# Recognition of HypC by an antibody Fv

HypC is a hydrogenase maturation factor from *Rhizobium leguminosarum* bv. *viciae*. The site examined here consisted of β-strands and adjoining loops.

Target sequence: MCLAIPVQVKELLPDNMAKVTLDGVSKIVSTALVDDVKVGDYVVLHVGYALAKIDPEEAERTLALIRERAMGDAA

Starting Fv: VH: QVQLVQSGAEVKKPGASVKVSCKASGYTFTDYQMNWVRQAPGQGLEWMGEIDPQTGSTYYDEKFQGRVTMTRDTSISTAYMELSRLRSDDTAVYYCARYEEDTFLSFAYWGQGTTVTVSS VL: DIQMTQSPSFLSASVGDRVTITCRASQSLPNVLAWYQQKPEKAPKRLIYKASNLDSGVPSRFSGSGSGTEFTLTISSLQPEDFATYYCQQSLGETATFGQGTKLEIK

Computed backbone of the complex, before any changes:
């Protein structure tokens, strides 16, 4: 809801596309809305599009919150 | 040359489970994610999920969460899809498929399909 | 999820006809779109990837085009072996989504 899902860029592809890791599997996303994306960057996704780059510390805080929510939902 | 060879047809009762295998050859099994797609009689194709065979990590379509388990055995280059608590509307042909990264993960290689029939 | 809607669902045509099958996405897509041909009791076969790239070994009478929310598969002159069901597919983001299919029959 208020949390965007951060993913890390594994590979840049032609046509403003990138391979990222989501839940440990590789996915293809569009980077057309974000300038200067590089391998190793963290980006936030919405419906297959990267919306913004975020710094690694912010990404890890967000991932930690998402993990806490997912573990709470495991019941 | 890439080949995906699936296990044979299955007949199951409602409430049972089925485990379909997909043996890969002609490439390094752990380098590419394996996908599962099903097709009910007279219907279209439905993506179920995928596994990264290197790590065992999985991502499932929401429709199958809680009923599907995808696994692999890297020593025999084989992926598995298990669907539990079967219902009659799970009757379908189940395919494994491998995509290519440089084609934006379109499915270049498909298994021959495994027919699963769920009937009382 | 991104929904894909194909039109028409059924198409009756004669050998030599030019046919066009349309796939519409519920949101704008990059060229993350493929087309598949499926014959009865066979696995799908990829024809087109990246919206317009012809797969190896696919006859040149097949072509793909489109962008944004609308993509088309065109067969410029139907052959007897082209009577099959055709599917579009997108794989942007979390899930892969197929259109519901277009069955192409002999008139």
């Amino acid at each position: 809801m208020c949390l965007a899902i951060p993913v890390q860029v594994k590979e840049l592809l032609p046509d403003n596309m990138a391979k990222v890791t989501l839940d440990g599997v590789s996915k293809i996303v569009s980077t057309a809305l974000v300038d200067d994306v590089k391998v190793g960057d963290y980006v936030v996704l919405h419906v297959g599009y990267a919306l913004a780059k975020i710094d690694p510390e912010e990404a890890e805080r967000t991932l930690a919150l998402i993990r806490e929510r997912a573990m709470g939902d495991a019941a | 040359q890439v080949q995906l060879v699936q296990s044979g047809a299955e007949v199951k009762k409602p409430g049972a489970s089925v485990k379909v295998s997909c043996k890969a050859s002609g490439y390094t099994f752990t380098d590419y994610q394996m996908n599962w797609v099903r097709q009910a009689p007279g219907q279209g194709l439905e993506w179920m999920g995928e596994i990264d065979p290197q790590t065992g990590s999985t991502y499932y379509d929401e429709k199958f969460q809680g009923r599907v388990t995808m696994t692999r055995d890297t020593s025999i280059s084989t992926a598995y899809m298990e669907l539990s608590r079967l219902r009659s509307d799970d009757t379908a042909v189940y395919y494994c498929a491998r995509y290519e990264e440089d084609t934006f993960l379109s499915f270049a290689y498909w298994g021959q399909g495994t027919t699963v029939t769920v009937s009382s | 999820d991104i929904q894909m809607t194909q039109s028409p669902s059924f198409l009756s045509a004669s050998v030599g006809d030019r046919v066009t099958i349309t796939c519409r996405a519920s949101q704008s897509l990059p060229n993350v779109l493929a087309w598949y041909q499926q014959k009865p009791e066979k696995a799908p076969k990829r024809l087109i990837y990246k919206a317009s790239n012809l797969d190896s070994g696919v006859p040149s009478r097949f072509s793909g085009s489109g962008s944004g929310t609308e993509f088309t598969l065109t067969i410029s002159s139907l052959q007897p072996e082209d009577f099959a069901t055709y599917y579009c597919q997108q794989s942007l983001g979390e899930t892969a989504t197929f259109g519901q299919g277009t069955k192409l029959e002999i008139k």

Every structure and outcome below came from prediction rather than experiment. Binder residues carry HC or LC for heavy or light chain, and unprefixed residues belong to HypC. Numbering is sequential along each chain. Each design was compared with its parent, the best design up to that point.

## HC T55L/Y59W/E101Q and LC N31K

These mutations probably left the Fv binding far less tightly, and no reliable pose emerged. In the parent, HC Tyr59 in CDR-H2 lay against Leu22, Asp23, Val25 and Lys27, and HC Glu101 formed a salt bridge with Lys19. Crowding or charge loss may have contributed, but the effects could not be separated.

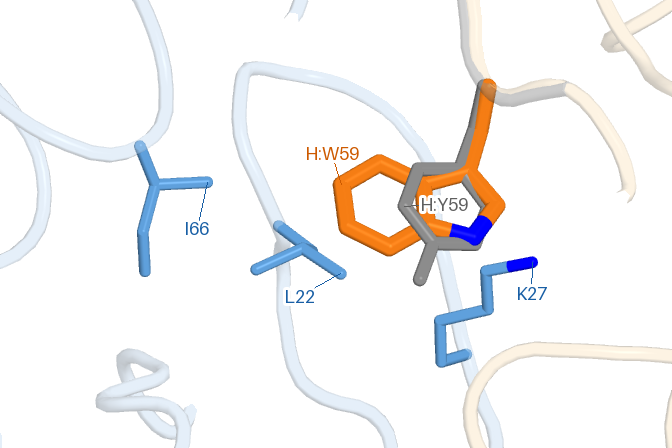
HC Y59W near Leu22, Lys27 and Ile66, with the parent overlaid on the new pose (old side chain gray, new orange, target residues blue). These views use one predicted model apiece and draw its polar contacts as dashes; only those that persist from model to model count as bonds in the text.

## LC N31H

Computationally, this design bound comparably to the parent, which was retained. Histidine gave this CDR-L1 position a hydrogen bond and packing with Asp15, where asparagine had no stable partner. Packing lost elsewhere, at Lys19 and Met17, perhaps offset the gain.

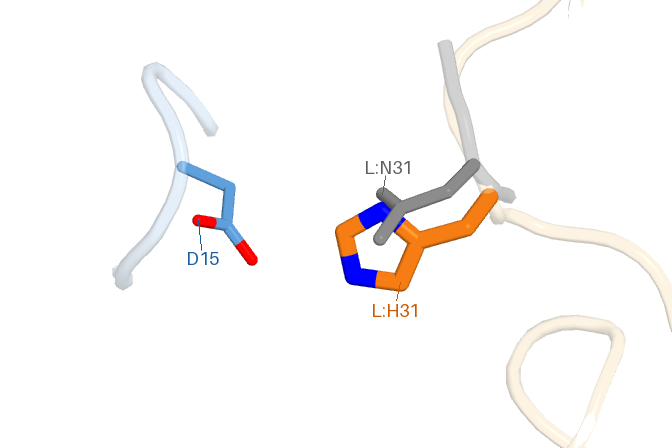
LC N31H beside Asp15.

## HC S57G

With HC S57G, binding was likely to be better, and the design became the parent. The serine had rested on Gly24, whereas glycine only grazed that region, and nearby HC Thr55 gained a hydrogen bond to the Gly24 backbone. Glycine's small size and flexibility may have let CDR-H2 settle against the target loop.

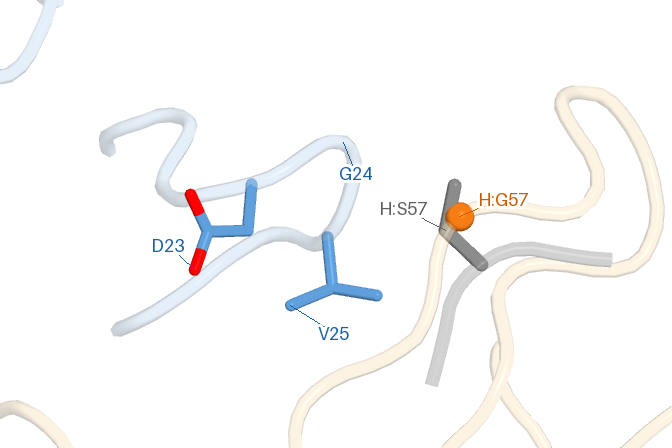
HC S57G beside Asp23, Gly24 and Val25.

## HC Q33E/L105G and LC P30K/E94F

This set probably weakened binding greatly, and the complex could not be modelled with confidence. All the original residues had met the target: HC Gln33 at Val25 and Ser26, HC Leu105 at Lys27 and Ile28, LC Pro30 at Met17, and LC Glu94 at Leu22 and Lys27. Lysine beside nonpolar Met17 was one possible liability.

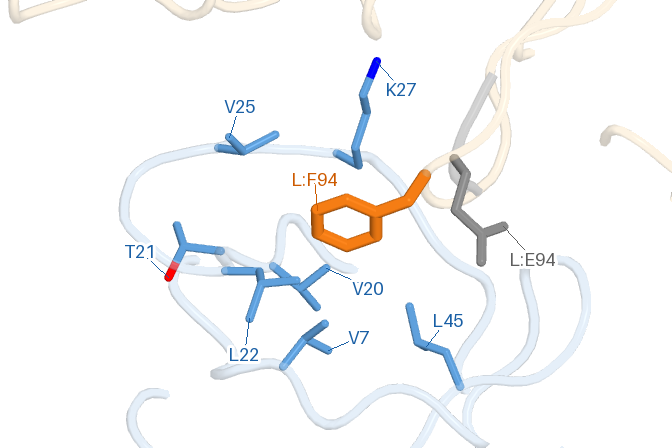
LC E94F near Leu22, Lys27 and Leu45.

## HC T58I

In the calculations, HC T58I bound much like the parent and was set aside. Both residues merely brushed Asp23 and Val25, suggesting that this CDR-H2 side chain contributed little.

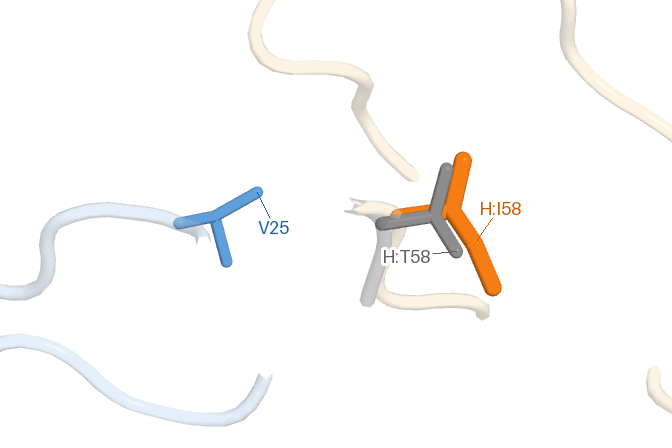
HC T58I beside Val25.

## HC D52N and LC S28F/V32M/S91K

With these mutations, binding was likely to be slightly poorer. HC Asn52 added a hydrogen bond to the Gly24 backbone, but LC Lys91 in CDR-L3 brought a positive charge near Lys27, and HC Phe104 lost its packing on Met17. Repulsion and lost packing may have outweighed the new bond.

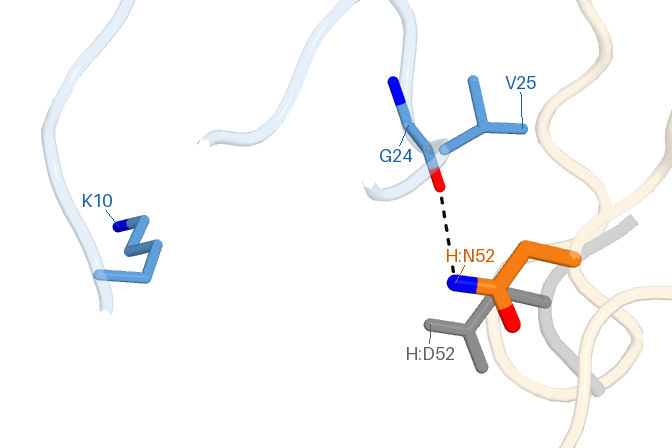
HC D52N with Lys10, Gly24 and Val25.

## HC F104L

HC F104L probably tightened binding and was carried forward. In CDR-H3, phenylalanine had contacted Met17 and Ile28, while leucine kept only Met17. A smaller aliphatic group may have fitted more easily, though the contacts alone did not explain the gain.

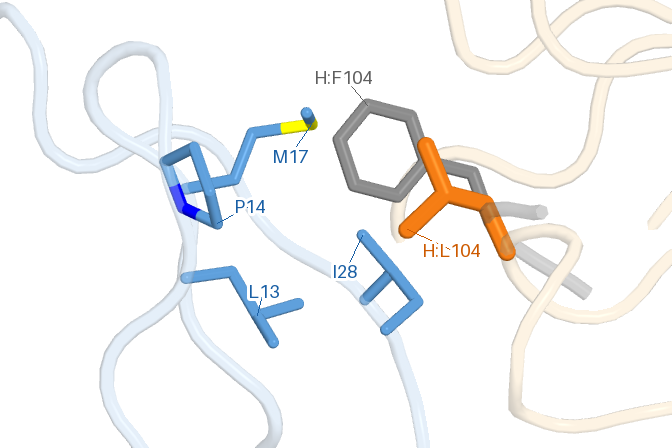
HC F104L with Leu13, Pro14, Met17 and Ile28.

## HC E101I/L105G and LC N31M/E94F

Computed binding was comparable, so the parent stayed. HC Ile101 exchanged the Lys19 salt bridge for packing against Leu13, Lys19 and Ile28, and LC Phe94 spread over Leu22, Lys27 and Leu45. These contacts may have compensated for removing the HC Leu105 side chain. HC L105G and LC E94F, both in an earlier unfavorable set, were thus tolerable in this context.

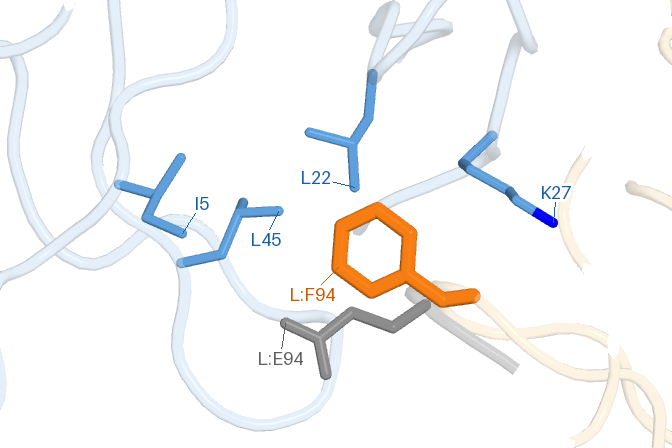
LC E94F among Ile5, Leu22, Lys27 and Leu45.

## HC T55S/T58I and LC P30V/S91N

This combination was likely to improve binding, and it became the parent. The mutated residues gained no partners: LC Val30 still lay on Met17, and HC Ser55 lost the threonine's bond to Gly24. Elsewhere, new hydrogen bonds joined HC Gln33 to Ser26 and LC Ser28 to Tyr49, and HC Leu104 reached Ile28. The benefit appeared indirect and could not be assigned to one mutation.

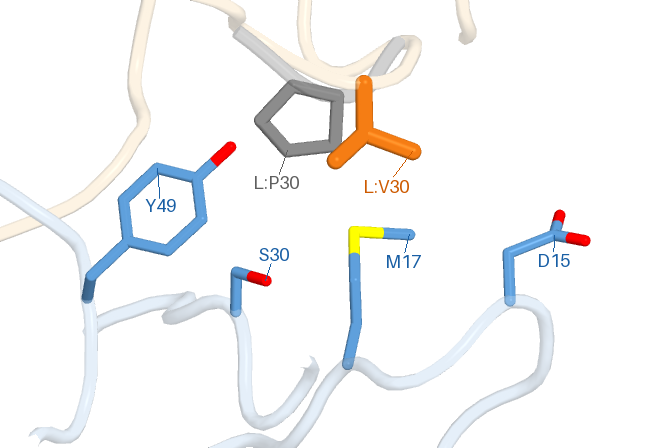
LC P30V with Asp15, Met17, Ser30 and Tyr49.

## HC L104V

HC L104V probably left binding just as tight and was not kept. The shorter valine moved from Met17 to Ser26 and Lys27 while retaining Ile28. HC Tyr59 and HC Leu105 lost their packing on Lys27, suggesting an even exchange.

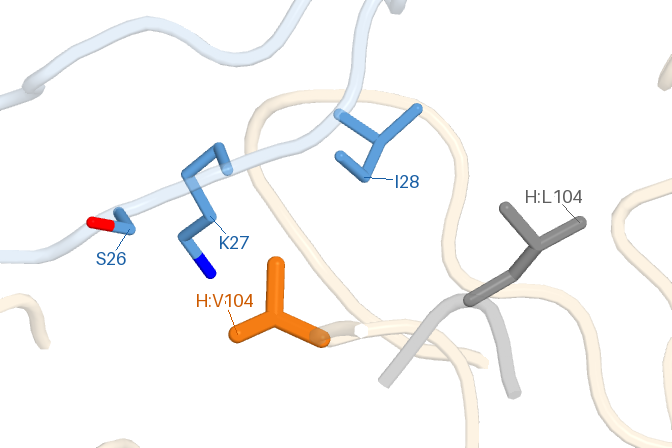
HC L104V near Ser26, Lys27 and Ile28, with the parent overlaid on the new pose.

## HC Q33V/E50Q and LC S28F/V30L

Computationally, this design compared very unfavorably with the parent and had no dependable pose. Valine could not reproduce the side-chain hydrogen bonds from HC Gln33 to Ser26, nor glutamine the salt bridge from HC Glu50 to Lys27. Both losses were plausible causes, although neither was tested alone.

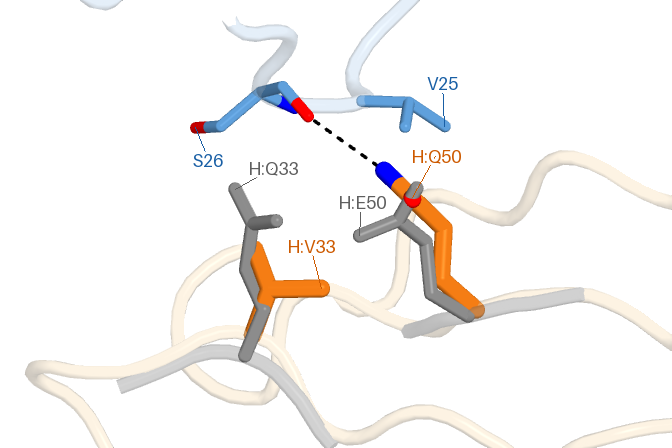
HC Q33V/E50Q near Val25 and Ser26, with the parent overlaid on the new pose.

## HC I51M and LC N91L/L92Q/G93N

With this set, binding was likely to be far poorer, and the Fv's placement became uncertain. In CDR-L3, LC Leu92 had nestled against Ile28, Val29, Gly48 and Tyr49, while LC Gly93 shared a backbone hydrogen bond with Ile28. Making the first polar and enlarging the second may have disrupted this close approach.

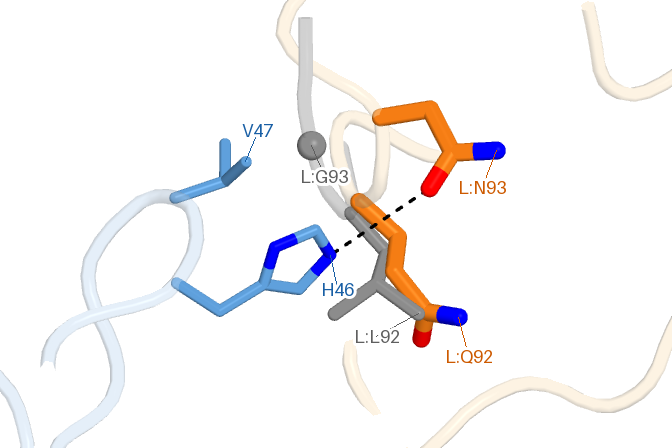
LC L92Q/G93N near His46 and Val47, with the parent overlaid on the new pose.

## HC L104V and LC V32F/L92H/E94M

These mutations probably loosened binding greatly. The pose shifted, and HC Val104 had no stable contact. LC His92 lost the leucine's packing on Ile28, Val29 and Tyr49, and LC Met94 lacked the glutamate's hydrogen bonds to the Val47 and Gly48 backbone. Since HC L104V and a nonpolar residue at LC 94 had been tolerated before, suspicion fell on LC L92H, without proof.

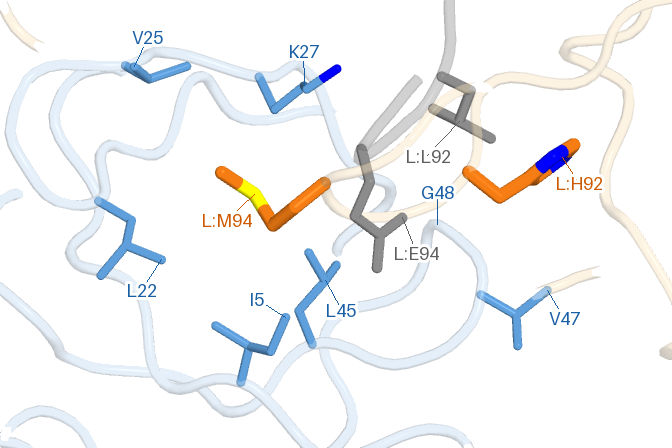
LC L92H/E94M with Leu22, Lys27, Leu45, Val47 and Gly48.

## LC L29I/N53T

In the calculations, this design bound slightly more favorably, and both mutations were carried forward. Neither position, in CDR-L1 and CDR-L2 respectively, touched HypC consistently before or after, so the contacts offered no explanation.

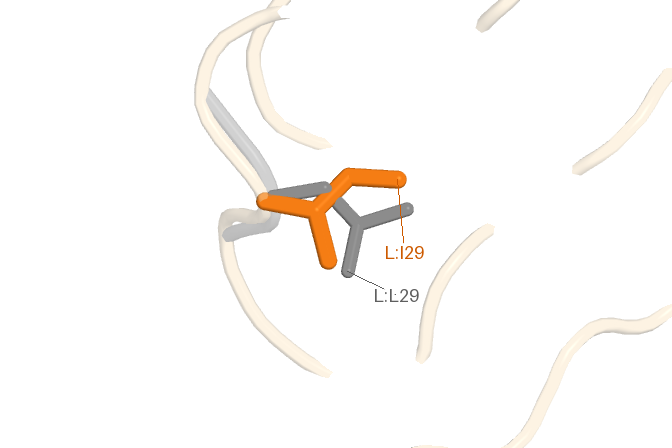
LC L29I, with no target residue close enough to draw.

## HC I58F/L105F and LC Q27W/S28Y

With these aromatic residues, binding was likely to be far poorer. LC Trp27 lost the glutamine's hydrogen bond to the Val47 backbone, and LC Tyr28 kept only the backbone bond to Tyr49. HC Phe105 contacted Lys19 in place of Lys27. Added bulk and lost hydrogen bonds may have acted together.

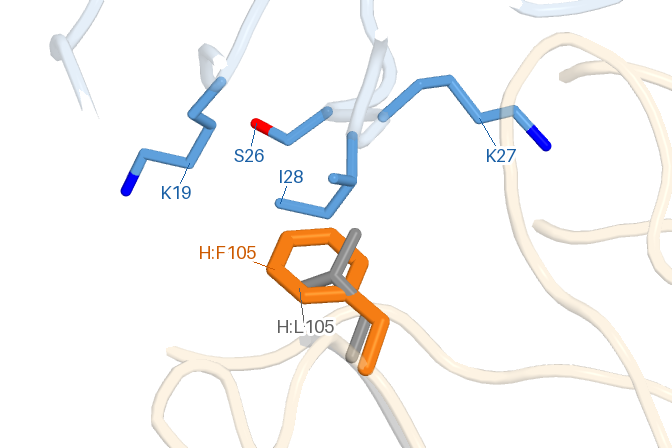
HC L105F with Lys19, Ser26, Lys27 and Ile28.

## HC Q33E and LC N31M

This pair probably left binding about as tight, and the parent stayed. In CDR-H1, glutamate preserved the glutamine's packing and its hydrogen bonds to Ser26. LC Met31 settled against Asp15 and Met17, but other contacts lapsed, including the backbone bond from HC Ile58 to Asp23.

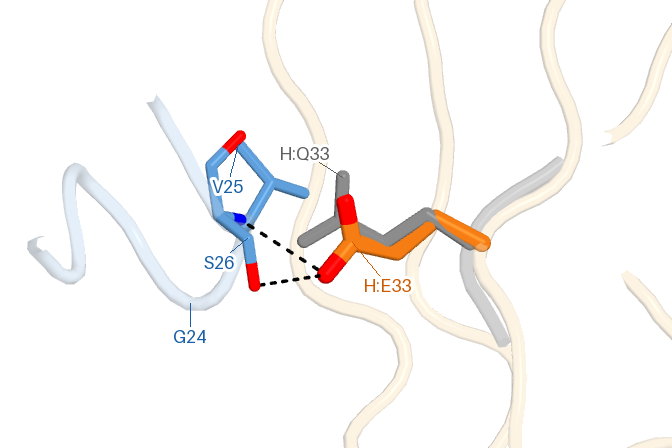
HC Q33E beside Gly24, Val25 and Ser26.

## HC Q33E/Q54E/I58T/L105G

Computationally, this design bound slightly less favorably than the parent. HC Glu33 again held Ser26, and HC Glu54 found no steady partner. The decline may have reflected the lost backbone bond from HC 58 to Asp23, or the removal of HC Leu105 from Ser26, Lys27 and Ile28.

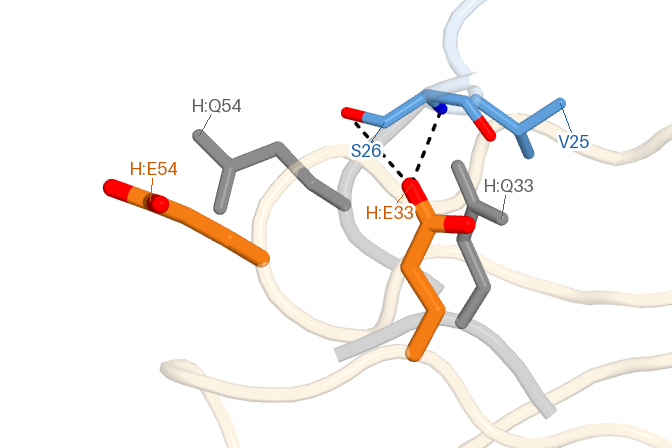
HC Q33E/Q54E with Val25 and Ser26.

## LC S28F

LC S28F probably left binding essentially unchanged and was not adopted. Phenylalanine lost the serine's side-chain hydrogen bond to Tyr49 but kept the backbone one, suggesting that the hydroxyl was dispensable.

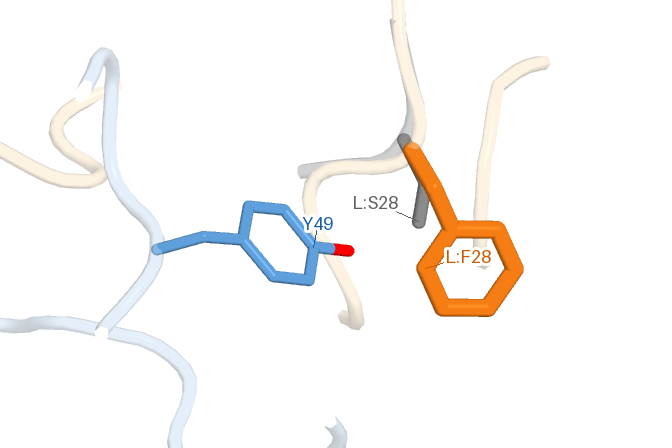
LC S28F beside Tyr49.

## What HypC asked of a binder

The best design carried HC T55S/S57G/T58I/F104L and LC L29I/P30V/N53T/S91N. It was predicted to bind far better than the starting Fv, and its interface was modelled with moderate confidence.

Final Fv: VH: QVQLVQSGAEVKKPGASVKVSCKASGYTFTDYQMNWVRQAPGQGLEWMGEIDPQSGGIYYDEKFQGRVTMTRDTSISTAYMELSRLRSDDTAVYYCARYEEDTLLSFAYWGQGTTVTVSS VL: DIQMTQSPSFLSASVGDRVTITCRASQSIVNVLAWYQQKPEKAPKRLIYKASTLDSGVPSRFSGSGSGTEFTLTISSLQPEDFATYYCQQNLGETATFGQGTKLEIK

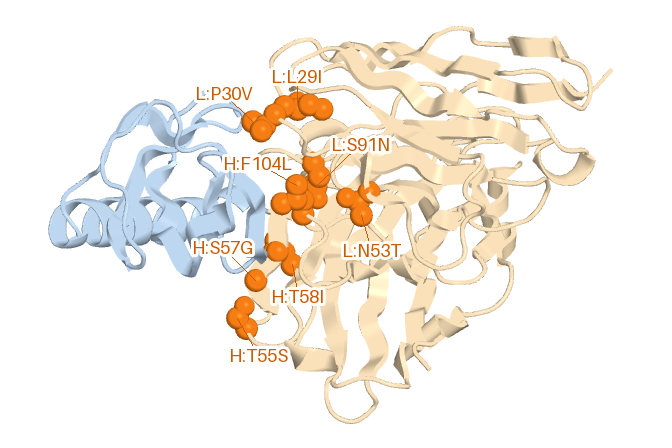
The final complex, with HypC pale blue, the Fv pale orange and side chains that differ from the start as orange spheres.

The predictions favored a close fit along the strand from Val25 to Val29. Its polar partners were glutamine or glutamate at HC 33 for Ser26, HC Glu50 for Lys27, and the LC Gly93 backbone for Ile28. Aliphatic side chains supplied much of the packing: leucine at LC 92 and HC 105, leucine or valine at HC 104, and LC Val30 against Met17. At the margins, the favored designs had glycine at HC 57 beside Gly24, HC Tyr59 against Leu22, and LC Gln27 bonded to the Val47 backbone.

LC 28 and LC 31 tolerated substitution, and added contacts at LC 31 brought no predicted gain. The changes to avoid, all inferred from combined mutations, were polar replacements for LC Leu92, joint loss of the HC 33 and HC 50 polar contacts, positive charge near Lys27 or Met17, and several new aromatic side chains at once.